# Antibody Fv design against a TfoX C-terminal domain-containing protein

The target is a TfoX C-terminal domain-containing protein from unclassified Bacteroidota.

Target sequence: MGKLLHLPNIGQELEKKLLAAGIDSPERLREKGSRNAFVKIKTIDSSANFDMLLSLEGAVQGLLSDELEIQTTSELKEFMEIFNQ

Starting Fv, numbered sequentially along each chain: VH: EVQLQESGPSLVKPSQTLSLTCSVTGDSVTRLIWSWIRKFPGNKLEYMGYIRRNGSTDYHPSLKSRISITRDTSKNQYYLQLNSVTTEDTATYYCARGPIGYWGQGTSVTVSS VL: DIVLTQSPATLSVTPGDSVSLSCRASQSVDEFLHWYQQKSHESPRLLIKYASTLLSGIPSRFSGSGSGTDFTLSINSVETEDFGMYFCQQTQQFPLTFGGGTKLEIK

The two are predicted to dock like this:
């Protein structure tokens, strides 16, 4: 059934990474949030980047990543800058 | 390389206002989050609050009525103001970049009559 | 407020020993738990971010593990330069909070 694949921005590759990080349902992803999900994936995929973080937040909100409000994307950019320092 | 340097008085009398400055080089106070943290005698650390890039602030609830964190982007500095101090505010005060990461050297402040 | 409880309060060891420092949170902080070292007369230095990510320049004998409420900082073969205070910090929920610290000292 691939329930995660029904979420916006979640393709097969991101679904595999979410499952490997122990996030196996849309409900679990919404509960954890985009930031926590990103941190979990980054520990097993060193290539995880800002685009992935945006995809995860969009999935949480039910929006395409380019539909996110500018305040949301600004806050996520701030998170990534702190994470990468 | 980012550097943070605290400055201000080392002795403040009870009921006065403690004012500290953090001077930042190697980064802009308009980026990220800029914090004040203090360490009490006995090694207890308290995260006092921070200012975000958009200028909004979050303060520790126990300090909210008497704390102010502000910045001056033209000087690349940000400030702590703590009103109505008591001896319980005696601590080493640190400025820091981010909620985690780089801390300044710290400045020791004693509140005493 | 999320309370972080560090144990033991003091750990006395001989250089070469391997040690584990505990940090327990009063509620889940997921992976938003960080470890600092503070030596005498120095500012705290971040060692581990997000439970297990070692900062650049930190020796590989340091490692972090855990998620949720139970976290461990491990030092494999303690060196004389490692003695000092160790603090955990959570950033899951404001106010951000620190543990009470563990003092690592020479036996």
């Amino acid at each position: 059934m691939g329930k995660l694949l029904h979420l916006p921005n979640i393709g097969q590759e991101l679904e595999k990474k979410l499952l490997a990080a122990g996030i196996d349902s849309p409900e679990r992803l919404r509960e954890k949030g985009s930031r926590n999900a990103f941190v979990k994936i980054k520990t097993i995929d060193s290539s995880a980047n800002f685009d992935m973080l945006l995809s995860l937040e969009g999935a949480v909100q039910g929006l395409l990543s380019d539909e996110l409000e500018i305040q949301t994307t600004s806050e996520l950019k701030e998170f990534m800058e702190i994470f990468n320092q | 390389e980012v550097q943070l340097q605290e400055s201000g008085p080392s002795l403040v009398k009870p009921s006065q206002t403690l004012s500290l400055t953090c001077s930042v080089t190697g980064d802009s106070v308009t980026r990220l989050i800029w914090s004040w943290i203090r360490k009490f005698p006995g090694n207890k650390l308290e995260y006092m609050g921070y200012i975000r890039r958009n200028g909004s602030t979050d303060y520790h609830p126990s300090l909210k009525s008497r704390i102010s964190i502000t910045r001056d982007t033209s000087k690349n500095q940000y400030y702590l103001q703590l009103n109505s101090v008591t001896t319980e505010d005696t601590a080493t005060y640190y400025c820091a970049r981010g909620p985690i990461g780089y801390w300044g050297q710290g400045t020791s402040v004693t509140v005493s009559s | 407020d999320i309370v972080l409880t560090q144990s033991p309060a003091t750990l006395s060891v001989t250089p070469g020993d391997s040690v584990s420092l505990s940090c327990r949170a009063s509620q889940s902080v997921d992976e938003f738990l960080h470890w600092y070292q503070q030596k005498s007369h120095e500012s705290p230095r971040l060692l581990i971010k997000y439970a297990s990510t070692l900062l650049s320049g930190i020796p590989s004998r340091f490692s972090g593990s855990g998620s949720g409420t139970d976290f461990t900082l491990s030092i494999n073969s303690v060196e004389t330069e490692d003695f000092g205070m160790y603090f955990c910090q959570q950033t899951q929920q404001f106010p951000l909070t620190f543990g009470g610290g563990t003092k690592l000292e020479i036996k």

All structures and binding effects here are computed, not measured.

## 1. Heavy 33 and light 31

Swapping heavy isoleucine 33 to glutamate and light glutamate 31 to tyrosine is predicted to make the binder bind worse. Neither the start nor this variant settles into a reliable pose, so contacts cannot explain the drop. The start remains the working design.

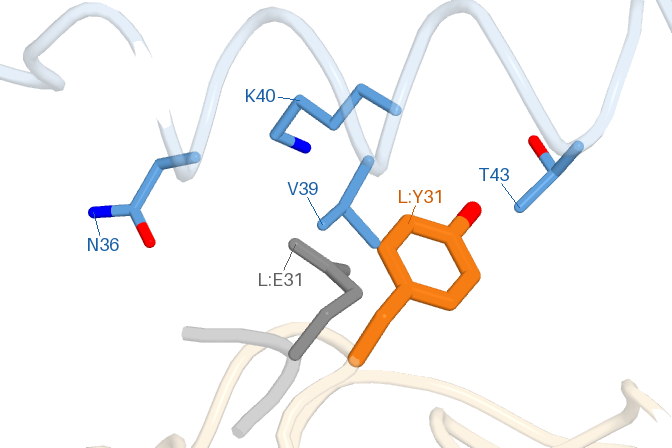
Light glutamate 31 (gray) to tyrosine (orange), with target Asn36, Val39, Lys40 and Thr43 (blue). The close-ups each come from a single predicted structure, whose polar contacts are dashed; the text follows the consensus of the predictions, so the two can differ.

## 2. Heavy 32 and light 30

For the variant with heavy leucine 32 to glycine and light aspartate 30 to serine, predicted affinity goes down. The swaps remove a hydrophobic side chain and a charge, but placement is again too uncertain to assign a cause. Both are dropped.

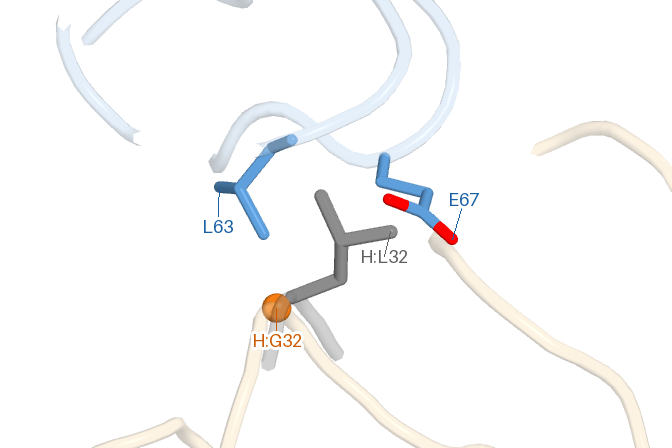
Heavy leucine 32 to glycine with target Leu63 and Glu67, the old binder overlaid on the new pose.

## 3. Heavy 98

With heavy glycine 98 to asparagine, modeled association with the target seems to improve. A credible pose appears, in which this CDR-H3 residue rests against target Ile82 and hydrogen bonds to target Gln85. Glycine has no side chain for either job, so the amide plausibly anchors the loop. This variant becomes the working design.

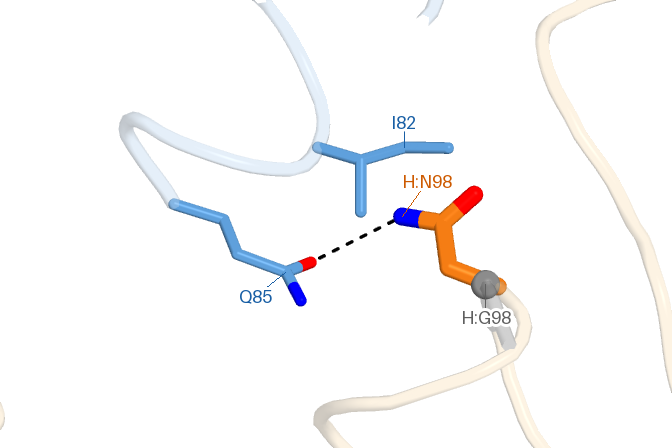
Heavy glycine 98 to asparagine, with target Ile82 and Gln85.

## 4. Heavy 33 and 97, light 31 and 32

This variant swaps heavy isoleucine 33 to histidine, heavy arginine 97 to leucine, light glutamate 31 to glutamine and light phenylalanine 32 to leucine. Against the working design, it is predicted to bind far more weakly.

Beforehand, heavy Ile33 lies against target Glu78, and heavy Arg97 grazes target Gln85. Light Glu31 contacts target Val39 and forms a salt bridge with target Lys40, while light Phe32 covers target Arg35 and Asn36. The variant has no dependable pose. Neutralizing the glutamate may contribute, but no swap is isolated, and none is kept.

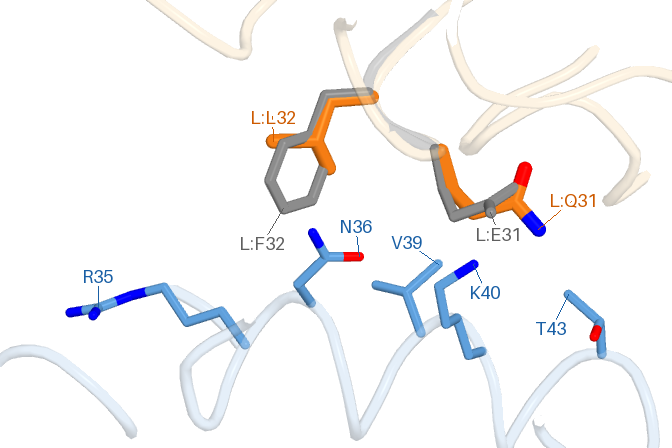
Light phenylalanine 32 to leucine and glutamate 31 to glutamine, overlaid on the earlier pose, with target Arg35, Asn36, Val39, Lys40 and Thr43.

## 5. Heavy 33

Modeling suggests that, on swapping heavy isoleucine 33 to leucine, the binder roughly retains its affinity. Both isomers sit against target Glu78, so branching appears to matter little here. The working design keeps isoleucine.

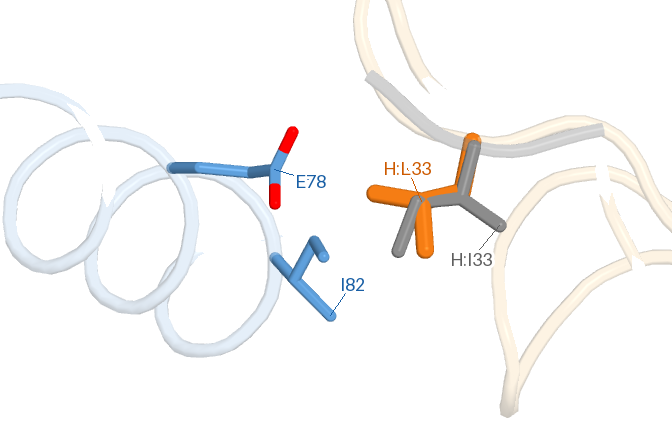
Heavy isoleucine 33 to leucine, with target Glu78 and Ile82.

## 6. Light 30 and 32

Swapping light aspartate 30 to glutamate and light phenylalanine 32 to methionine enhances predicted affinity. In CDR-L1, Glu30 keeps the salt bridge to target Lys32 and the packing against target Asn36, though not the hydrogen bond to the latter. Light Met32 still covers target Arg35 and Asn36 and also reaches target Val39 and Phe79. Its flexible chain may fit this hydrophobic patch better than a ring, although the swaps share the credit. Both carry forward.

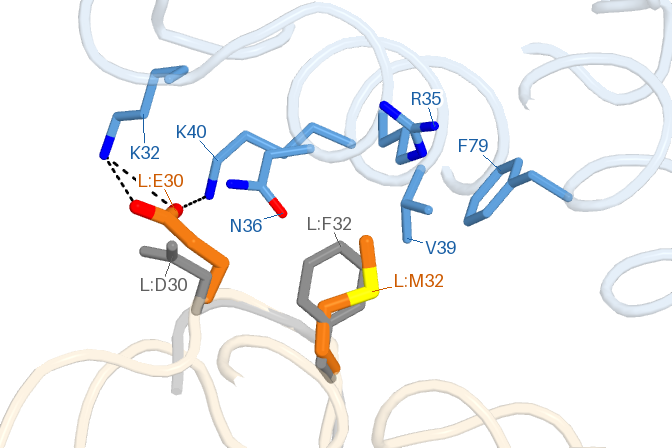
Light phenylalanine 32 to methionine and aspartate 30 to glutamate, with target Lys32, Arg35, Asn36, Val39, Lys40 and Phe79.

## 7. Light 32

Swapping light methionine 32 to tyrosine is predicted to make the binder bind much worse. Methionine's fit against target Arg35, Asn36, Val39 and Phe79 gives way to an uncertain pose. Phenylalanine allows a pose here, so tyrosine's hydroxyl, which adds length and polarity, may be the difficulty. Methionine stays.

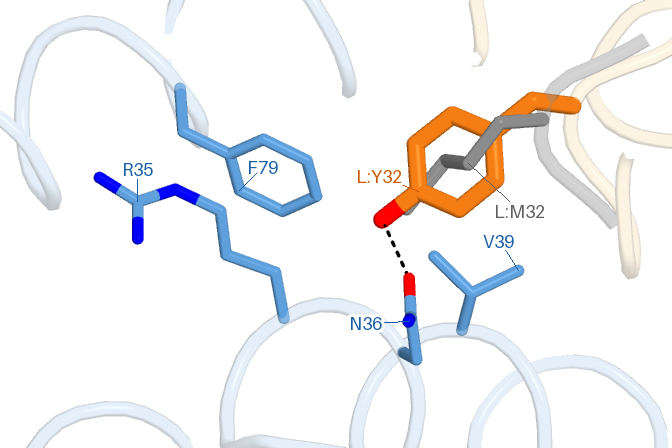
Light methionine 32 to tyrosine, with target Arg35, Asn36, Val39 and Phe79.

## 8. Heavy 31 and 97

For the variant with heavy arginine 31 to histidine and heavy arginine 97 to lysine, predicted affinity goes up. In CDR-H1, His31 hydrogen bonds to target Glu81, which arginine only brushes. Heavy Lys97, like its predecessor, hardly meets target Gln85. Heavy Leu32 also gains packing against target Glu78 and Ile82, suggesting that the loop seats better on this helix. Both swaps join the working design.

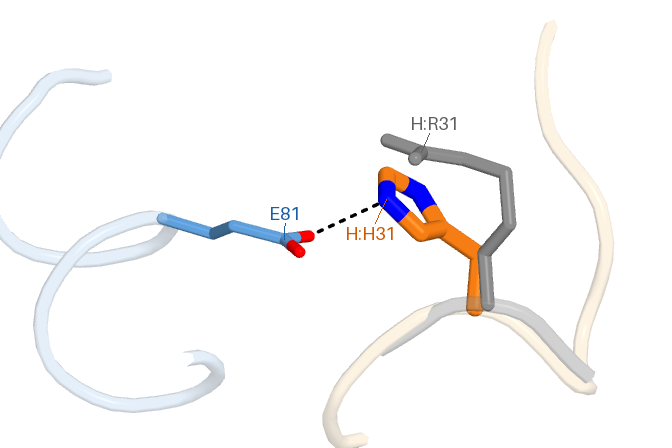
Heavy arginine 31 to histidine, with target Glu81.

## 9. Heavy 31 and 53

With heavy histidine 31 to arginine and heavy arginine 53 to histidine, modeled association seems to deteriorate. Heavy Arg31 replaces the hydrogen bond to target Glu81 with a salt bridge. In CDR-H2, position 53 loses its own bridge to that glutamate, and histidine only skims target Ser74 and Glu78. Moving the charge pair evidently does not compensate, though either swap could be responsible. Neither is kept.

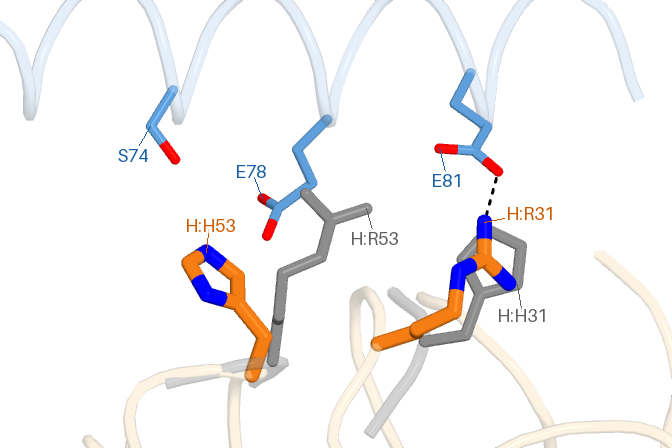
Heavy arginine 53 to histidine and histidine 31 to arginine, with target Ser74, Glu78 and Glu81.

## 10. Light 55

The light leucine 55 to methionine variant and the working design are predicted to bind about equally. This CDR-L2 leucine makes no lasting target contact, and methionine only just reaches target Gln85, probably too lightly to matter. Leucine stays.

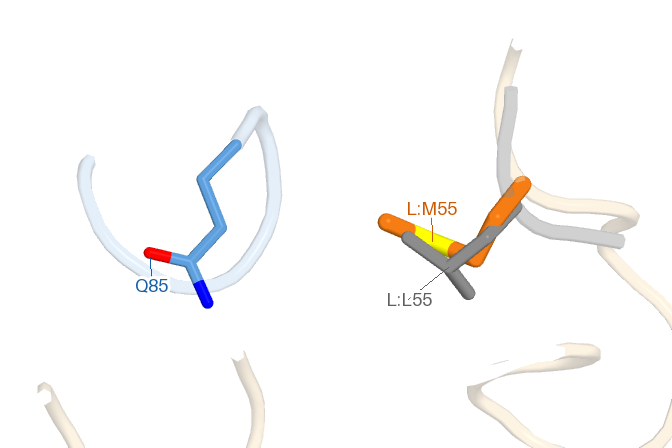
Light leucine 55 to methionine, with target Gln85.

## 11. Heavy 33 and 53, light 52 and 55

The swaps are heavy isoleucine 33 to leucine, heavy arginine 53 to serine, light serine 52 to threonine and light leucine 55 to phenylalanine. Modeling suggests that the binder gains affinity.

Light Phe55 lies against target Gln85, and light Thr52 grazes target Thr43, where neither predecessor holds a contact. Heavy Leu33 keeps target Glu78 but loses target Ile82. Heavy Ser53 only brushes target Glu78, so the old salt bridge to target Glu81 appears dispensable in this combination. The ring's broad face may explain the gain, but is not tested alone. All four carry forward.

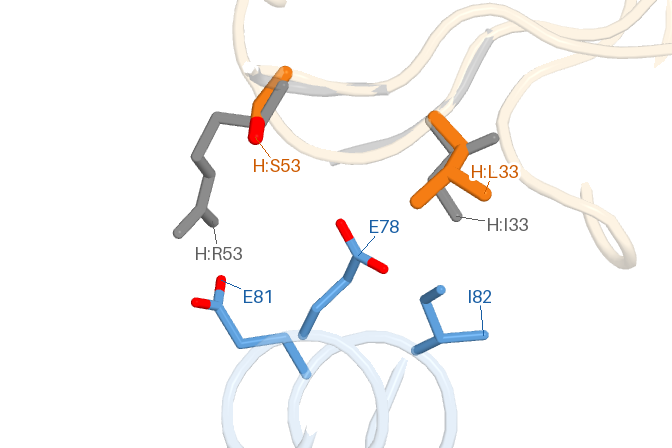
Heavy isoleucine 33 to leucine and arginine 53 to serine, with target Glu78, Glu81 and Ile82.

## 12. Heavy 31 and 98, light 52 and 55

Swapping heavy histidine 31 to arginine, heavy asparagine 98 to glycine, light threonine 52 to serine and light phenylalanine 55 to leucine sharply reduces predicted affinity. Heavy Gly98 loses target Ile82 and Gln85, light Leu55 barely reaches target Gln85, and light Ser52 leaves target Thr43. Heavy Leu32 and Leu33 lose packing too.

New contacts apparently cannot compensate: heavy Arg31 forms a salt bridge with target Glu81, heavy Ser53 hydrogen bonds to target Glu78, and heavy Pro99 meets target Ile82. The working design stands.

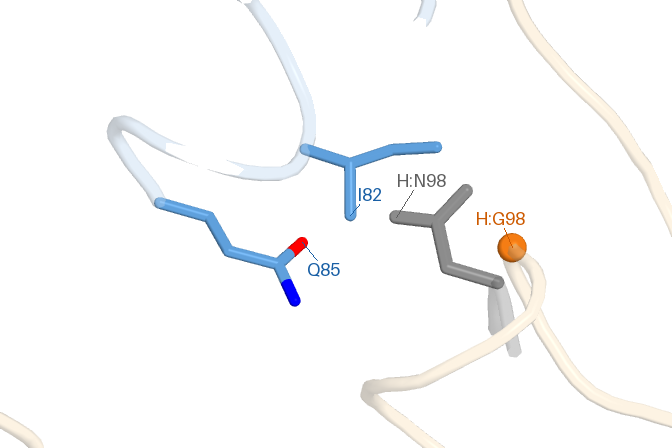
Heavy asparagine 98 to glycine, with target Ile82 and Gln85.

## 13. Heavy 33 and 52

Swapping heavy leucine 33 to asparagine and heavy arginine 52 to asparagine is predicted to make the binder bind far worse. Heavy Asn33 only skims target Glu78 and Ile82, and heavy Asn52 loses arginine's faint contact with target Glu78. Light Glu30 also loses a salt bridge to target Lys40. A polar amide may replace leucine's packing poorly, and removing a positive charge near glutamate may also hurt. Both swaps are dropped.

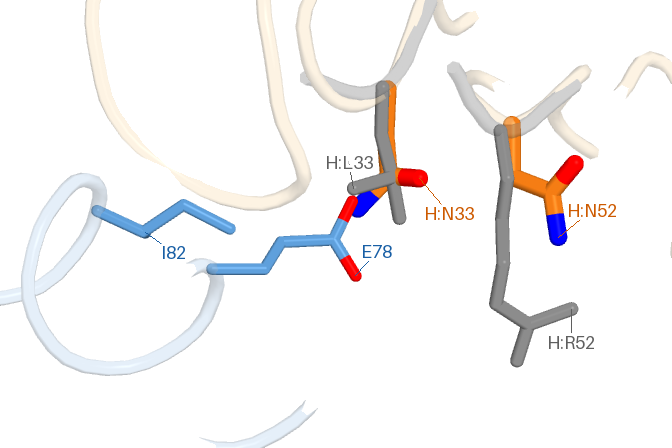
Heavy leucine 33 and arginine 52, each to asparagine, with target Glu78 and Ile82.

## 14. Heavy 98 and light 30

For the variant with heavy asparagine 98 to glycine and light glutamate 30 to aspartate, predicted affinity falls steeply. The shorter light Asp30 keeps target Lys32 and hydrogen bonds to target Asn36, but no longer bridges to target Lys40. Heavy Gly98 again gives up target Ile82 and Gln85, with the same shifts at heavy Leu33, Ser53 and Pro99 as in variant 12. Together with variant 3, this points to heavy Asn98 as an anchor. Neither swap is kept.

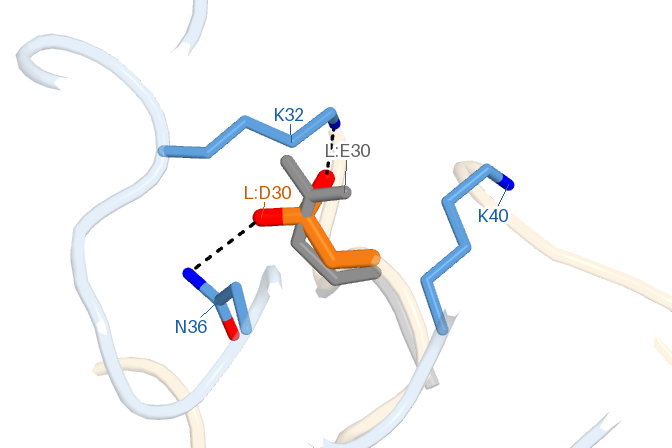
Light glutamate 30 to aspartate, with target Lys32, Asn36 and Lys40.

## 15. Light 50

With light tyrosine 50 to glutamine, modeled association seems to weaken. Tyrosine spans target Val39 and Phe83, whereas glutamine keeps only the latter, and heavy Leu32 slips off target Ile82. An aromatic ring probably covers this hydrophobic surface better than a slim, polar chain. Tyrosine stays.

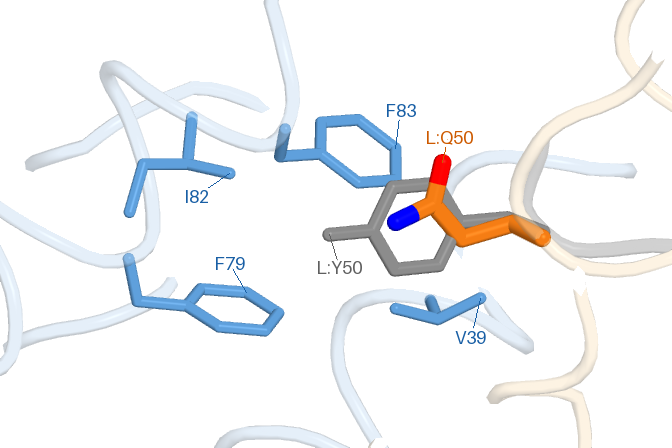
Light tyrosine 50 to glutamine, with target Val39, Phe79, Ile82 and Phe83.

## The final design and what the target wants

Variant 11 is the best overall, with a confident modeled interface and far better predicted binding than the start.

Final sequences: VH: EVQLQESGPSLVKPSQTLSLTCSVTGDSVTHLLWSWIRKFPGNKLEYMGYIRSNGSTDYHPSLKSRISITRDTSKNQYYLQLNSVTTEDTATYYCAKNPIGYWGQGTSVTVSS VL: DIVLTQSPATLSVTPGDSVSLSCRASQSVEEMLHWYQQKSHESPRLLIKYATTLFSGIPSRFSGSGSGTDFTLSINSVETEDFGMYFCQQTQQFPLTFGGGTKLEIK

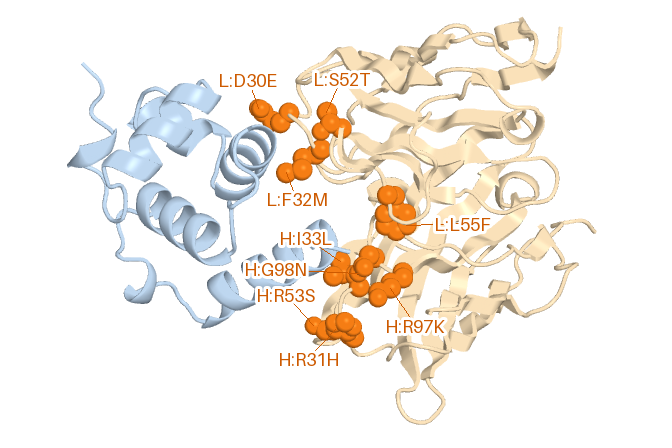
The final complex, with the target pale blue, the binder pale orange and side chains that differ from the start as orange spheres.

At the target's C-terminal end, the predictions favor asparagine at heavy 98, against target Ile82 and Gln85. Target Gln85 also meets light Phe55 and the heavy Ile100 backbone, while light Lys49 hydrogen bonds to the target backbone at Phe83 and Gln85. Along the adjoining helix, they favor aliphatic residues at heavy 32 and 33 against target Glu78, with heavy His31 bonding to target Glu81.

On the other contacted helix, they favor acidic residues at light 30 and 31 for target Lys32 and Lys40, flexible methionine at light 32 for target Val39 and Phe79, and aromatic tyrosine at light 50 for target Val39 and Phe83.

They argue against glycine at heavy 98, tyrosine at light 32 and glutamine at light 50. Polar residues at heavy 33 also fare poorly, though only ever alongside other swaps, and a salt bridge to target Glu81 is no guarantee of better predicted binding.